A minibinder and its variants against a TfoX N-terminal domain protein

Our target was a TfoX N-terminal domain-containing protein from Actinomycetes, with this sequence: MAAASAEDLFGELAEELAPQGAERGRMFGMACLKDPGGKAFVGLHGDELVVRLNRDTDEHAAALALPGSHLFDPMGGRPMKDWICLALAQREQWLPLAEAARRMPR

Our starting design was a helical minibinder of 78 residues: SKLTEKEFYDKLFNAAFNVLYAIDTGDEPKKEDADYAKKVLTKENQEELKKLVDKGKFKEIKALLAKIAKKVHKKLNQ

A model of the two together, with the target as the first chain:
């Protein structure tokens, strides 16, 4: 068994957050979770969890400082400043940061 | 002064991508971006862009927007 794949971990994340109203969806061809208002707050890009955290918050700074973190920049040269890619190696931070993303003001 | 082709591309890209991003993430797009995108993009362009966005075809989105921007910029600066 390849230990829990990024997809398996994302599925576990979806199950953990479902009681709070998180629902599976799609954004930009990626699997994502949407809050009760239909707004995406996390997605899975390759082996990375992409979390939406408002720039200028402590949560954003802390997430970006994790080893392997970078801004989501799928177009090249136009980083999405509120979306941080978290490496699979940081899997223990996925649930806490996804919960922070879900609660982030929008 | 008139916008360069690059400046026009950047303006179109920002407006179009902001609208597509908002729709796809469930946010509400800004009125300015939506109005500008509607002004510049034909319905056919919008439909093609939506298909590419739905499939995550980022390189193709970039290429299509560049093609549209070049064509429209040429017409607007004649």
């Amino acid at each position: 068994m390849a230990a829990a794949s990024a997809e398996d971990l994302f599925g576990e994340l979806a199950e953990e957050l479902a009681p709070q109203g998180a629902e599976r969806g799609r954004m930009f061809g990626m699997a994502c979770l949407k809050d009760p208002g239909g707004k995406a707050f996390v997605g899975l890009h390759g082996d990375e969890l992409v979390v939406r955290l408002n720039r200028d918050t402590d949560e954003h700074a802390a997430a970006l400082a994790l080893p392997g973190s970078h801004l989501f920049d799928p177009m090249g040269g136009r980083p999405m400043k509120d979306w941080i890619c978290l490496a699979l190696a940081q899997r223990e931070q996925w649930l806490p940061l996804a919960e922070a993303a879900r609660r982030m003001p929008r | 002064s008139k916008l360069t082709e690059k400046e026009f591309y950047d303006k179109l890209f920002n407006a179009a991508f902001n609208v597509l991003y908002a729709i796809d993430t469930g946010d509400e797009p800004k009125k300015e971006d939506a109005d500008y995108a509607k002004k510049v993009l034909t319905k056919e362009n919008q439909e093609e862009l939506k298909k590419l966005v739905d499939k995550g075809k980022f390189k193709e989105i970039k290429a299509l927007l560049a093609k549209i921007a070049k064509k429209v910029h040429k017409k607007l600066n004649q």

The site had a nonpolar middle, formed by the target's loop residues Phe28, Pro74, Met75 and Met80 and strand residues Met27 and Trp83. Its loops also offered positive charges at Lys39, Arg78 and Arg106. The binder met this surface with its first helix, the following loop, and its third and fourth helices. All structures and binding effects here were computed, and none was tested experimentally. Each variant was compared with the template, meaning the best design up to that point.

Variant 1. We begin in the binder's first helix, with aspartate 24 to proline. The aspartate had rested against the target's Met27 and Phe28 and hydrogen-bonded to the Phe28 backbone. Applied to this binder, the edit was predicted to be roughly neutral for binding, and it was not kept. The pose shifted: the binder's Pro24 and Gly26 made backbone hydrogen bonds to the target's Trp83 and Arg55, respectively, and binder Ile23 met target Phe28. Binder Tyr21 lost its contacts, so gains and losses may have cancelled.

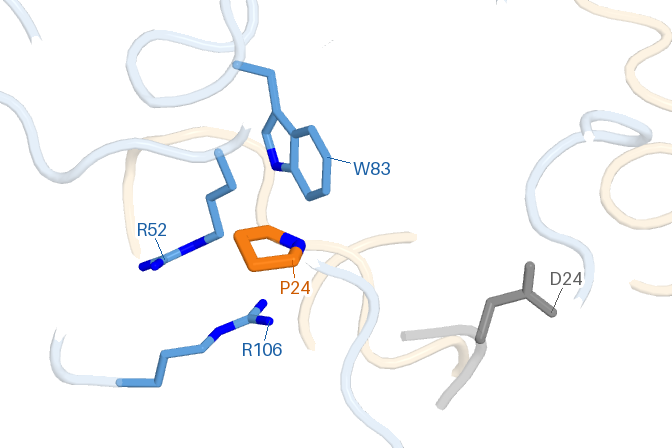
Aspartate 24 to proline near target Arg52, Trp83 and Arg106, with the old binder laid onto the new pose, the old side chain gray, the new one orange and target residues blue. These views use one predicted model apiece and draw its polar contacts as dashes; the discussion ignores those that don't recur across predictions.

Variant 2. The edit was tyrosine 21 to isoleucine, in the same helix. The tyrosine had touched the target's Phe28, Met80 and Trp83, hydrogen-bonding to the last. Following the edit, predicted binding was enhanced, and this variant became the template. Ile21 kept the contacts with Phe28 and Met80 but gave up Trp83. Binder Thr25 now reached target Phe28, while binder Lys62 lost its hydrogen bond to the target's Met75 backbone. A compact nonpolar side chain probably fitted this patch well enough to outweigh the lost bonds.

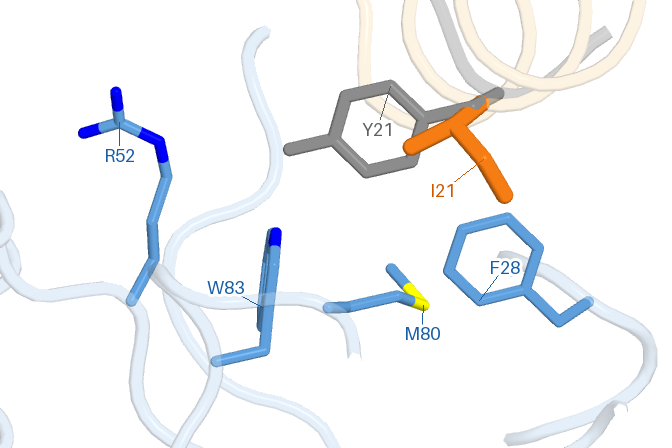
Tyrosine 21 to isoleucine, with target Phe28, Arg52, Met80 and Trp83.

Variant 3. In the fourth helix, phenylalanine 58 went to leucine, replacing a ring that had lain against the target's Phe28, Pro74 and Met75. With the binder so modified, its computed affinity fell. Leu58 still met Pro74 and Met75 but missed Phe28, as did binder Thr25, and binder Phe17 lost target Met80. Looser nonpolar packing may have outweighed contacts gained elsewhere.

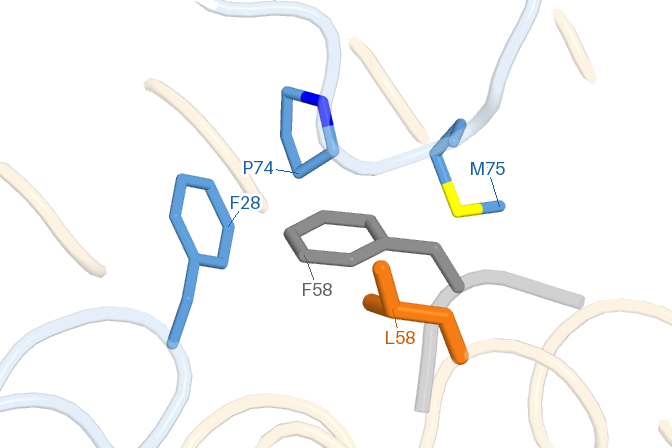
Phenylalanine 58 to leucine, with target Phe28, Pro74 and Met75.

Variant 4. Aspartate 54 to leucine altered a third-helix residue whose backbone had hydrogen-bonded to that of the target's Gly29. The edit compromised predicted affinity. The backbone bond survived, so the contacts did not explain the result. Perhaps a greasy side chain was poorly suited to a spot with no target side chain to cover it.

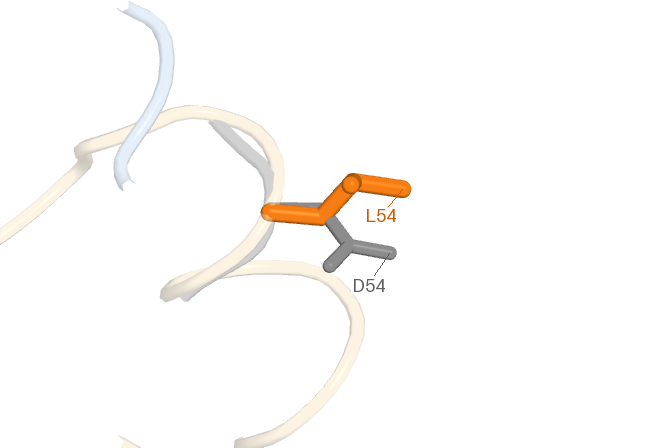
Aspartate 54 to leucine, with no target residue close enough to be drawn.

Variant 5. Next came asparagine 14 to tyrosine, in the first helix, where the asparagine had hydrogen-bonded to the target's Arg78. The modelled consequence for complex formation was a loss. Tyr14 found no lasting partner, although binder Lys62 regained its bond to the target's Met75 backbone. The short amide probably placed an acceptor where the arginine could use it, as the long ring could not.

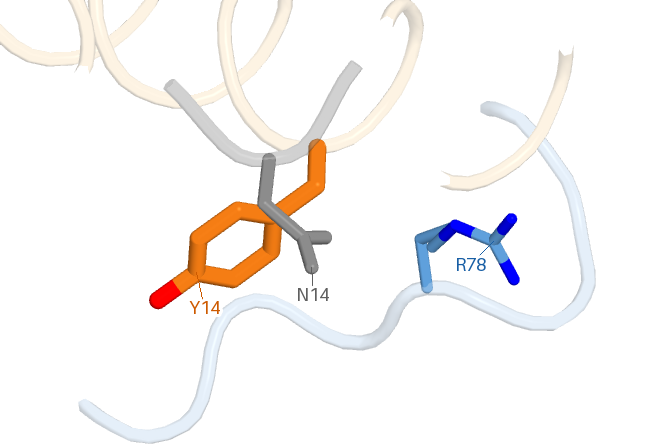
Asparagine 14 to tyrosine, with target Arg78.

Variant 6. In the loop after the first helix, aspartate 27 went to threonine. The aspartate had formed a salt bridge with the target's Arg106. For this variant, the expected strength of binding shrank sharply. Thr27 only grazed the target's Lys39 and Arg106, and binder Thr25 slipped off target Phe28. A neutral hydroxyl was apparently no substitute for a negative charge beside these basic residues.

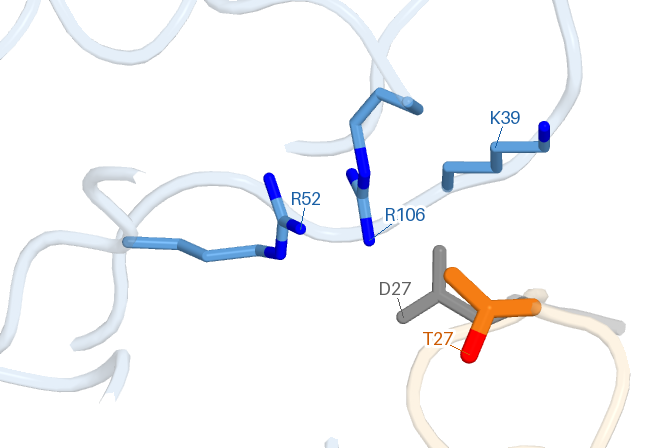
Aspartate 27 to threonine, with target Lys39, Arg52 and Arg106.

Variant 7. Phenylalanine 58 to serine again removed the ring that met the target's Phe28, Pro74 and Met75. In this binder, the edit was predicted to be about neutral, and the template kept phenylalanine. Ser58 hydrogen-bonded to the Pro74 backbone and still touched Met75. Among other rearrangements, target Phe28 lost the binder's Asp24 side contact and Thr25 but gained its Ile61. The new hydrogen bond, which a leucine side chain cannot make, may have offset the missing ring.

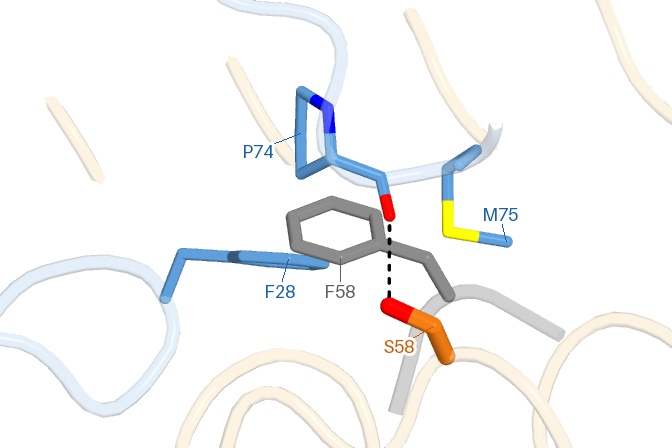
Phenylalanine 58 to serine, with target Phe28, Pro74 and Met75.

Variant 8. At the end of the first helix, threonine 25 went to isoleucine. The threonine had touched the target's Phe28 and Trp83 and shared a backbone hydrogen bond with its Ala40. After the edit, computed binding was reduced. Ile25 preserved those contacts, but binder Phe17 parted from target Met80. The extra bulk may have disturbed how the helix sat.

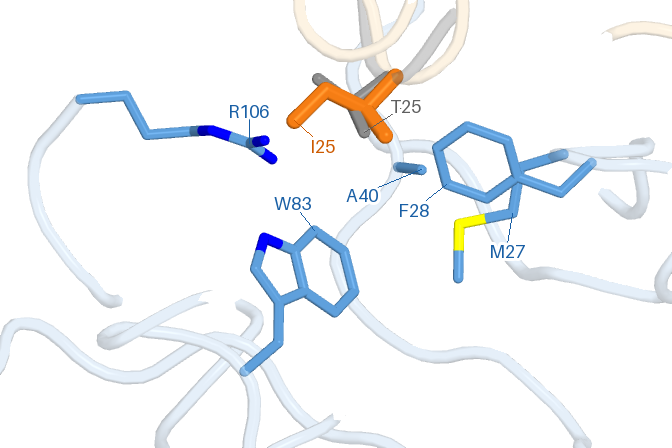
Threonine 25 to isoleucine, with target Met27, Phe28, Ala40, Trp83 and Arg106.

Variant 9. Phenylalanine 13 to alanine trimmed a first-helix side chain that had leaned on the target's Met75 and Arg78. Through this edit, predicted affinity rose, and the variant became the template. Ala13 touched only Arg78, which binder Phe17 now reached as well. Removing the ring probably let the arginine settle closer to the helix.

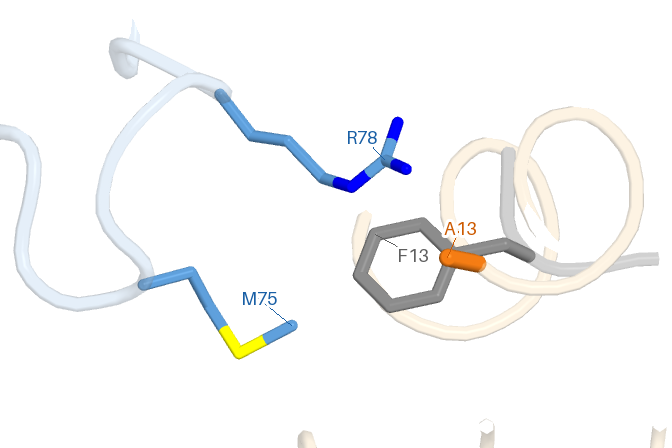
Phenylalanine 13 to alanine, with target Met75 and Arg78.

Variant 10. Leucine 65 to methionine changed a fourth-helix residue that had only brushed the target's Met75. The edit lowered modelled affinity. Met65 was just as marginal a contact. Binder Ala13 lost target Arg78, while the binder's Asp24 and Asp27 gained the target's Met27 and Lys39, respectively. These mixed changes offered no clear explanation.

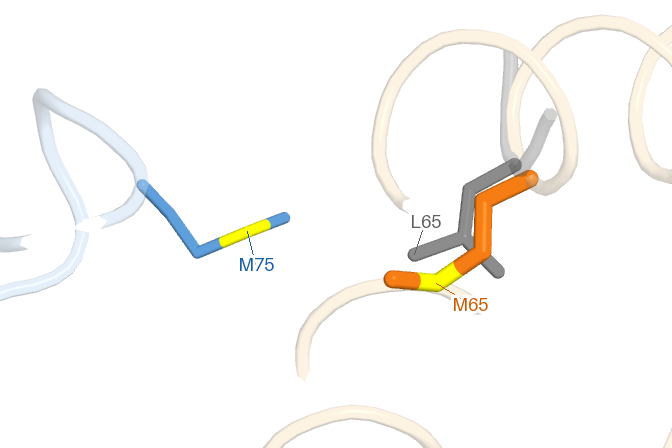
Leucine 65 to methionine, with target Met75.

Variant 11. Now consider isoleucine 21 to arginine, where the isoleucine had sat against the target's Phe28 and Met80. For complex formation, the prediction was a loss. Arg21 touched the same residues, so the contacts alone gave no reason. A likely cost was placing a charged, flexible side chain on a nonpolar patch.

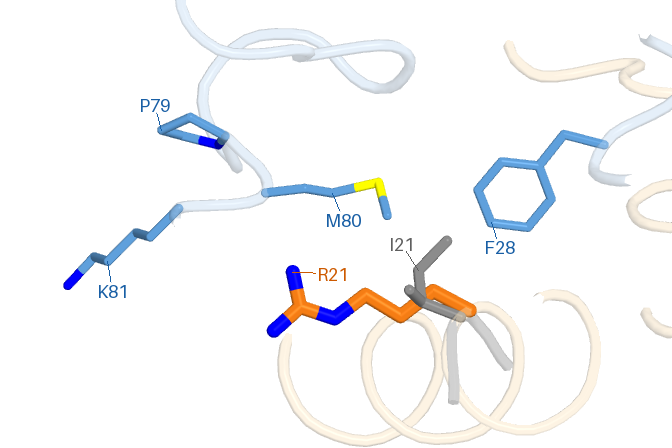
Isoleucine 21 to arginine, with target Phe28, Pro79, Met80 and Lys81.

Variant 12. In the fourth helix, isoleucine 61 went to asparagine. The isoleucine had nestled against the target's Met75. For this variant, the predicted strength of binding shrank. Asn61 made no stable contact, the binder's Asp10 and Ala13 lost target Arg78, and binder Phe17 lost target Met80. Nonpolar contact with Met75 seemingly helped to seat the first helix too.

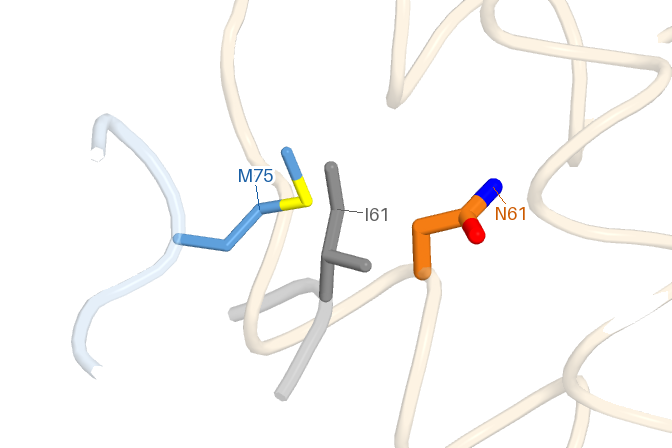
Isoleucine 61 to asparagine, with target Met75.

Variant 13. Aspartate 10 to proline replaced a first-helix residue that had formed a salt bridge with the target's Arg78. Applied to the template, the edit was predicted to be highly detrimental to binding. Pro10 had no steady partner. Arg78 traded the binder's Ala13 and Phe17 for new contacts with its Asn14 and Asn18, and Phe17 also lost target Met80. Proline removes the charge and tends to distort helices, and either effect could have contributed.

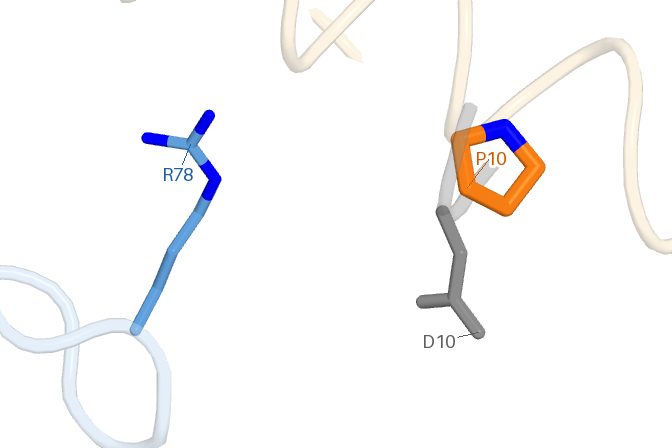
Aspartate 10 to proline, with target Arg78.

Variant 14. Threonine 25 to isoleucine came up again, now in the template carrying Ala13. The threonine still met the target's Phe28, Trp83 and Ala40 backbone. Following the edit, expected binding was reduced. As before, Ile25 held those contacts while binder Phe17 lost target Met80, which supported the idea that extra bulk here was felt along the helix.

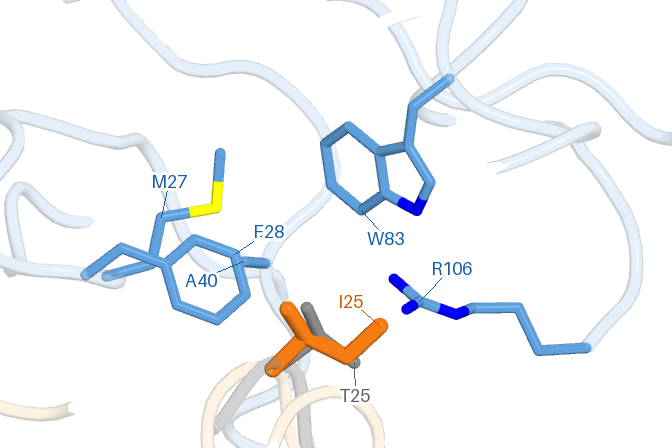
Threonine 25 to isoleucine, shown among target Met27, Phe28, Ala40, Trp83 and Arg106.

Variant 15. Alanine 13 to lysine lengthened the small side chain that had touched the target's Arg78. With this modification, the binder's computed affinity fell. Lys13 lay against target Met75 instead, and Arg78 lost its salt bridge to binder Asp10 while gaining a hydrogen bond to binder Asn18. The lysine may have crowded or repelled the arginine, consistent with alanine also faring better than phenylalanine.

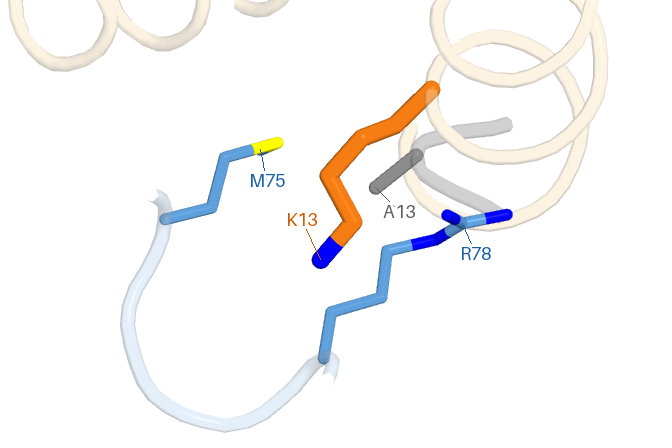
Alanine 13 to lysine, with target Met75 and Arg78.

Variant 16. Back in the binder's loop, aspartate 27 went to alanine. The aspartate had been paired with the target's Arg106. The edit severely compromised predicted affinity. Ala27 made no lasting contact, and no other contact changed. Together with the threonine variant, this pointed to the salt bridge as a major contributor.

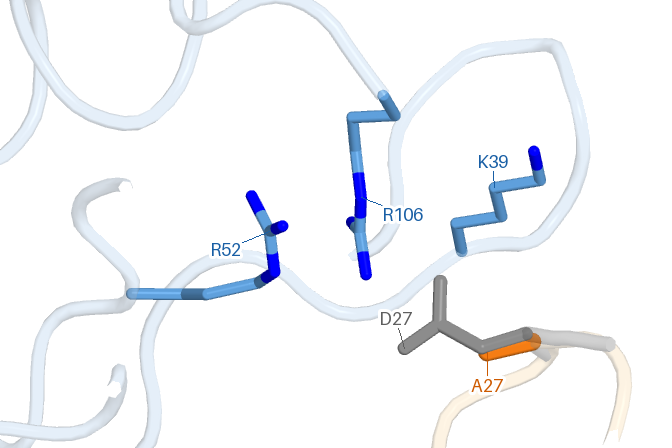
Aspartate 27 to alanine, with target Lys39, Arg52 and Arg106.

Variant 17. In the third helix, aspartate 54 went to serine, at the position whose backbone had bonded to the target's Gly29. The modelled consequence for complex formation was a gain, and this variant became the template. Ser54 kept the same bond, so the contacts left the result unexplained. Since leucine had fared worse than aspartate, a small, uncharged polar side chain may have suited this close backbone approach.

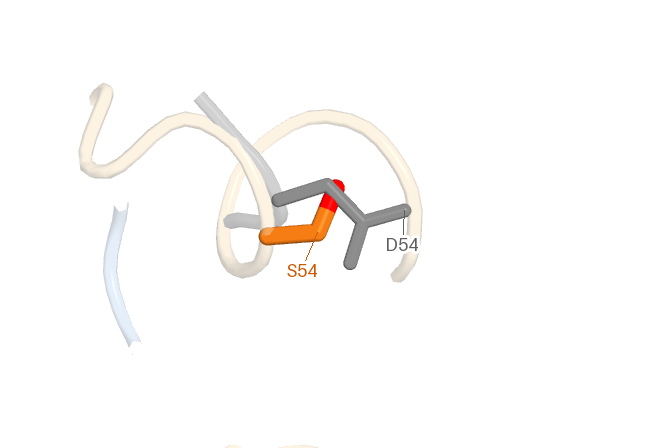
Aspartate 54 to serine, with no target residue near enough to appear.

The best design overall was variant 17, which carried tyrosine 21 to isoleucine, phenylalanine 13 to alanine and aspartate 54 to serine. It was predicted to bind far better than the starting design, and its interface was modelled with confidence.

Its sequence was: SKLTEKEFYDKLANAAFNVLIAIDTGDEPKKEDADYAKKVLTKENQEELKKLVSKGKFKEIKALLAKIAKKVHKKLNQ

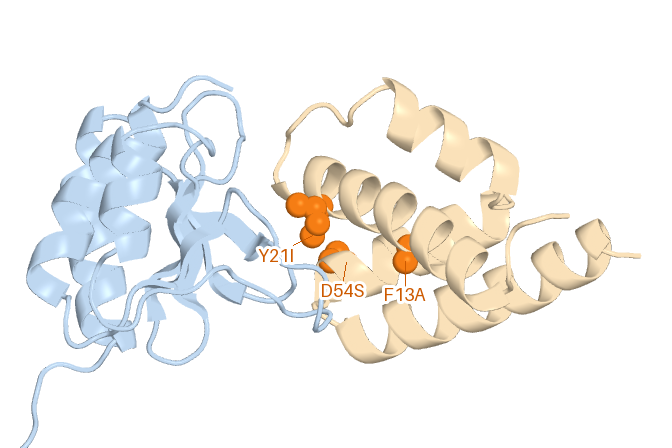
The whole final complex, with the target pale blue, the binder pale orange and the side chains that differ from the start as orange spheres.

So what did this target want from a binder? The predictions favored acidic partners for its arginines: binder Asp27 for target Arg106, and binder Asp10, supported by Asn14, for target Arg78. Replacing either aspartate brought the largest predicted losses, although position 10 was tested only with proline.

Between those charges, the predictions favored nonpolar cover for the target's Phe28, Met75 and Met80. The binder's Ile21 and Ile61 supplied it, along with Phe17 and Val53, which were never varied. At binder position 58, phenylalanine and a hydrogen-bonding serine served about equally, while leucine did less well. Small side chains were preferred at Ala13, beside target Arg78, and at Thr25 and Ser54, where the binder's backbone bonded to the target's Ala40 and Gly29.

The things to avoid, by these predictions, were loss of the binder's salt bridges, proline at position 10, bulky side chains at 13, 14, 25 or 54, methionine at 65, and charged or polar groups at 21 or 61.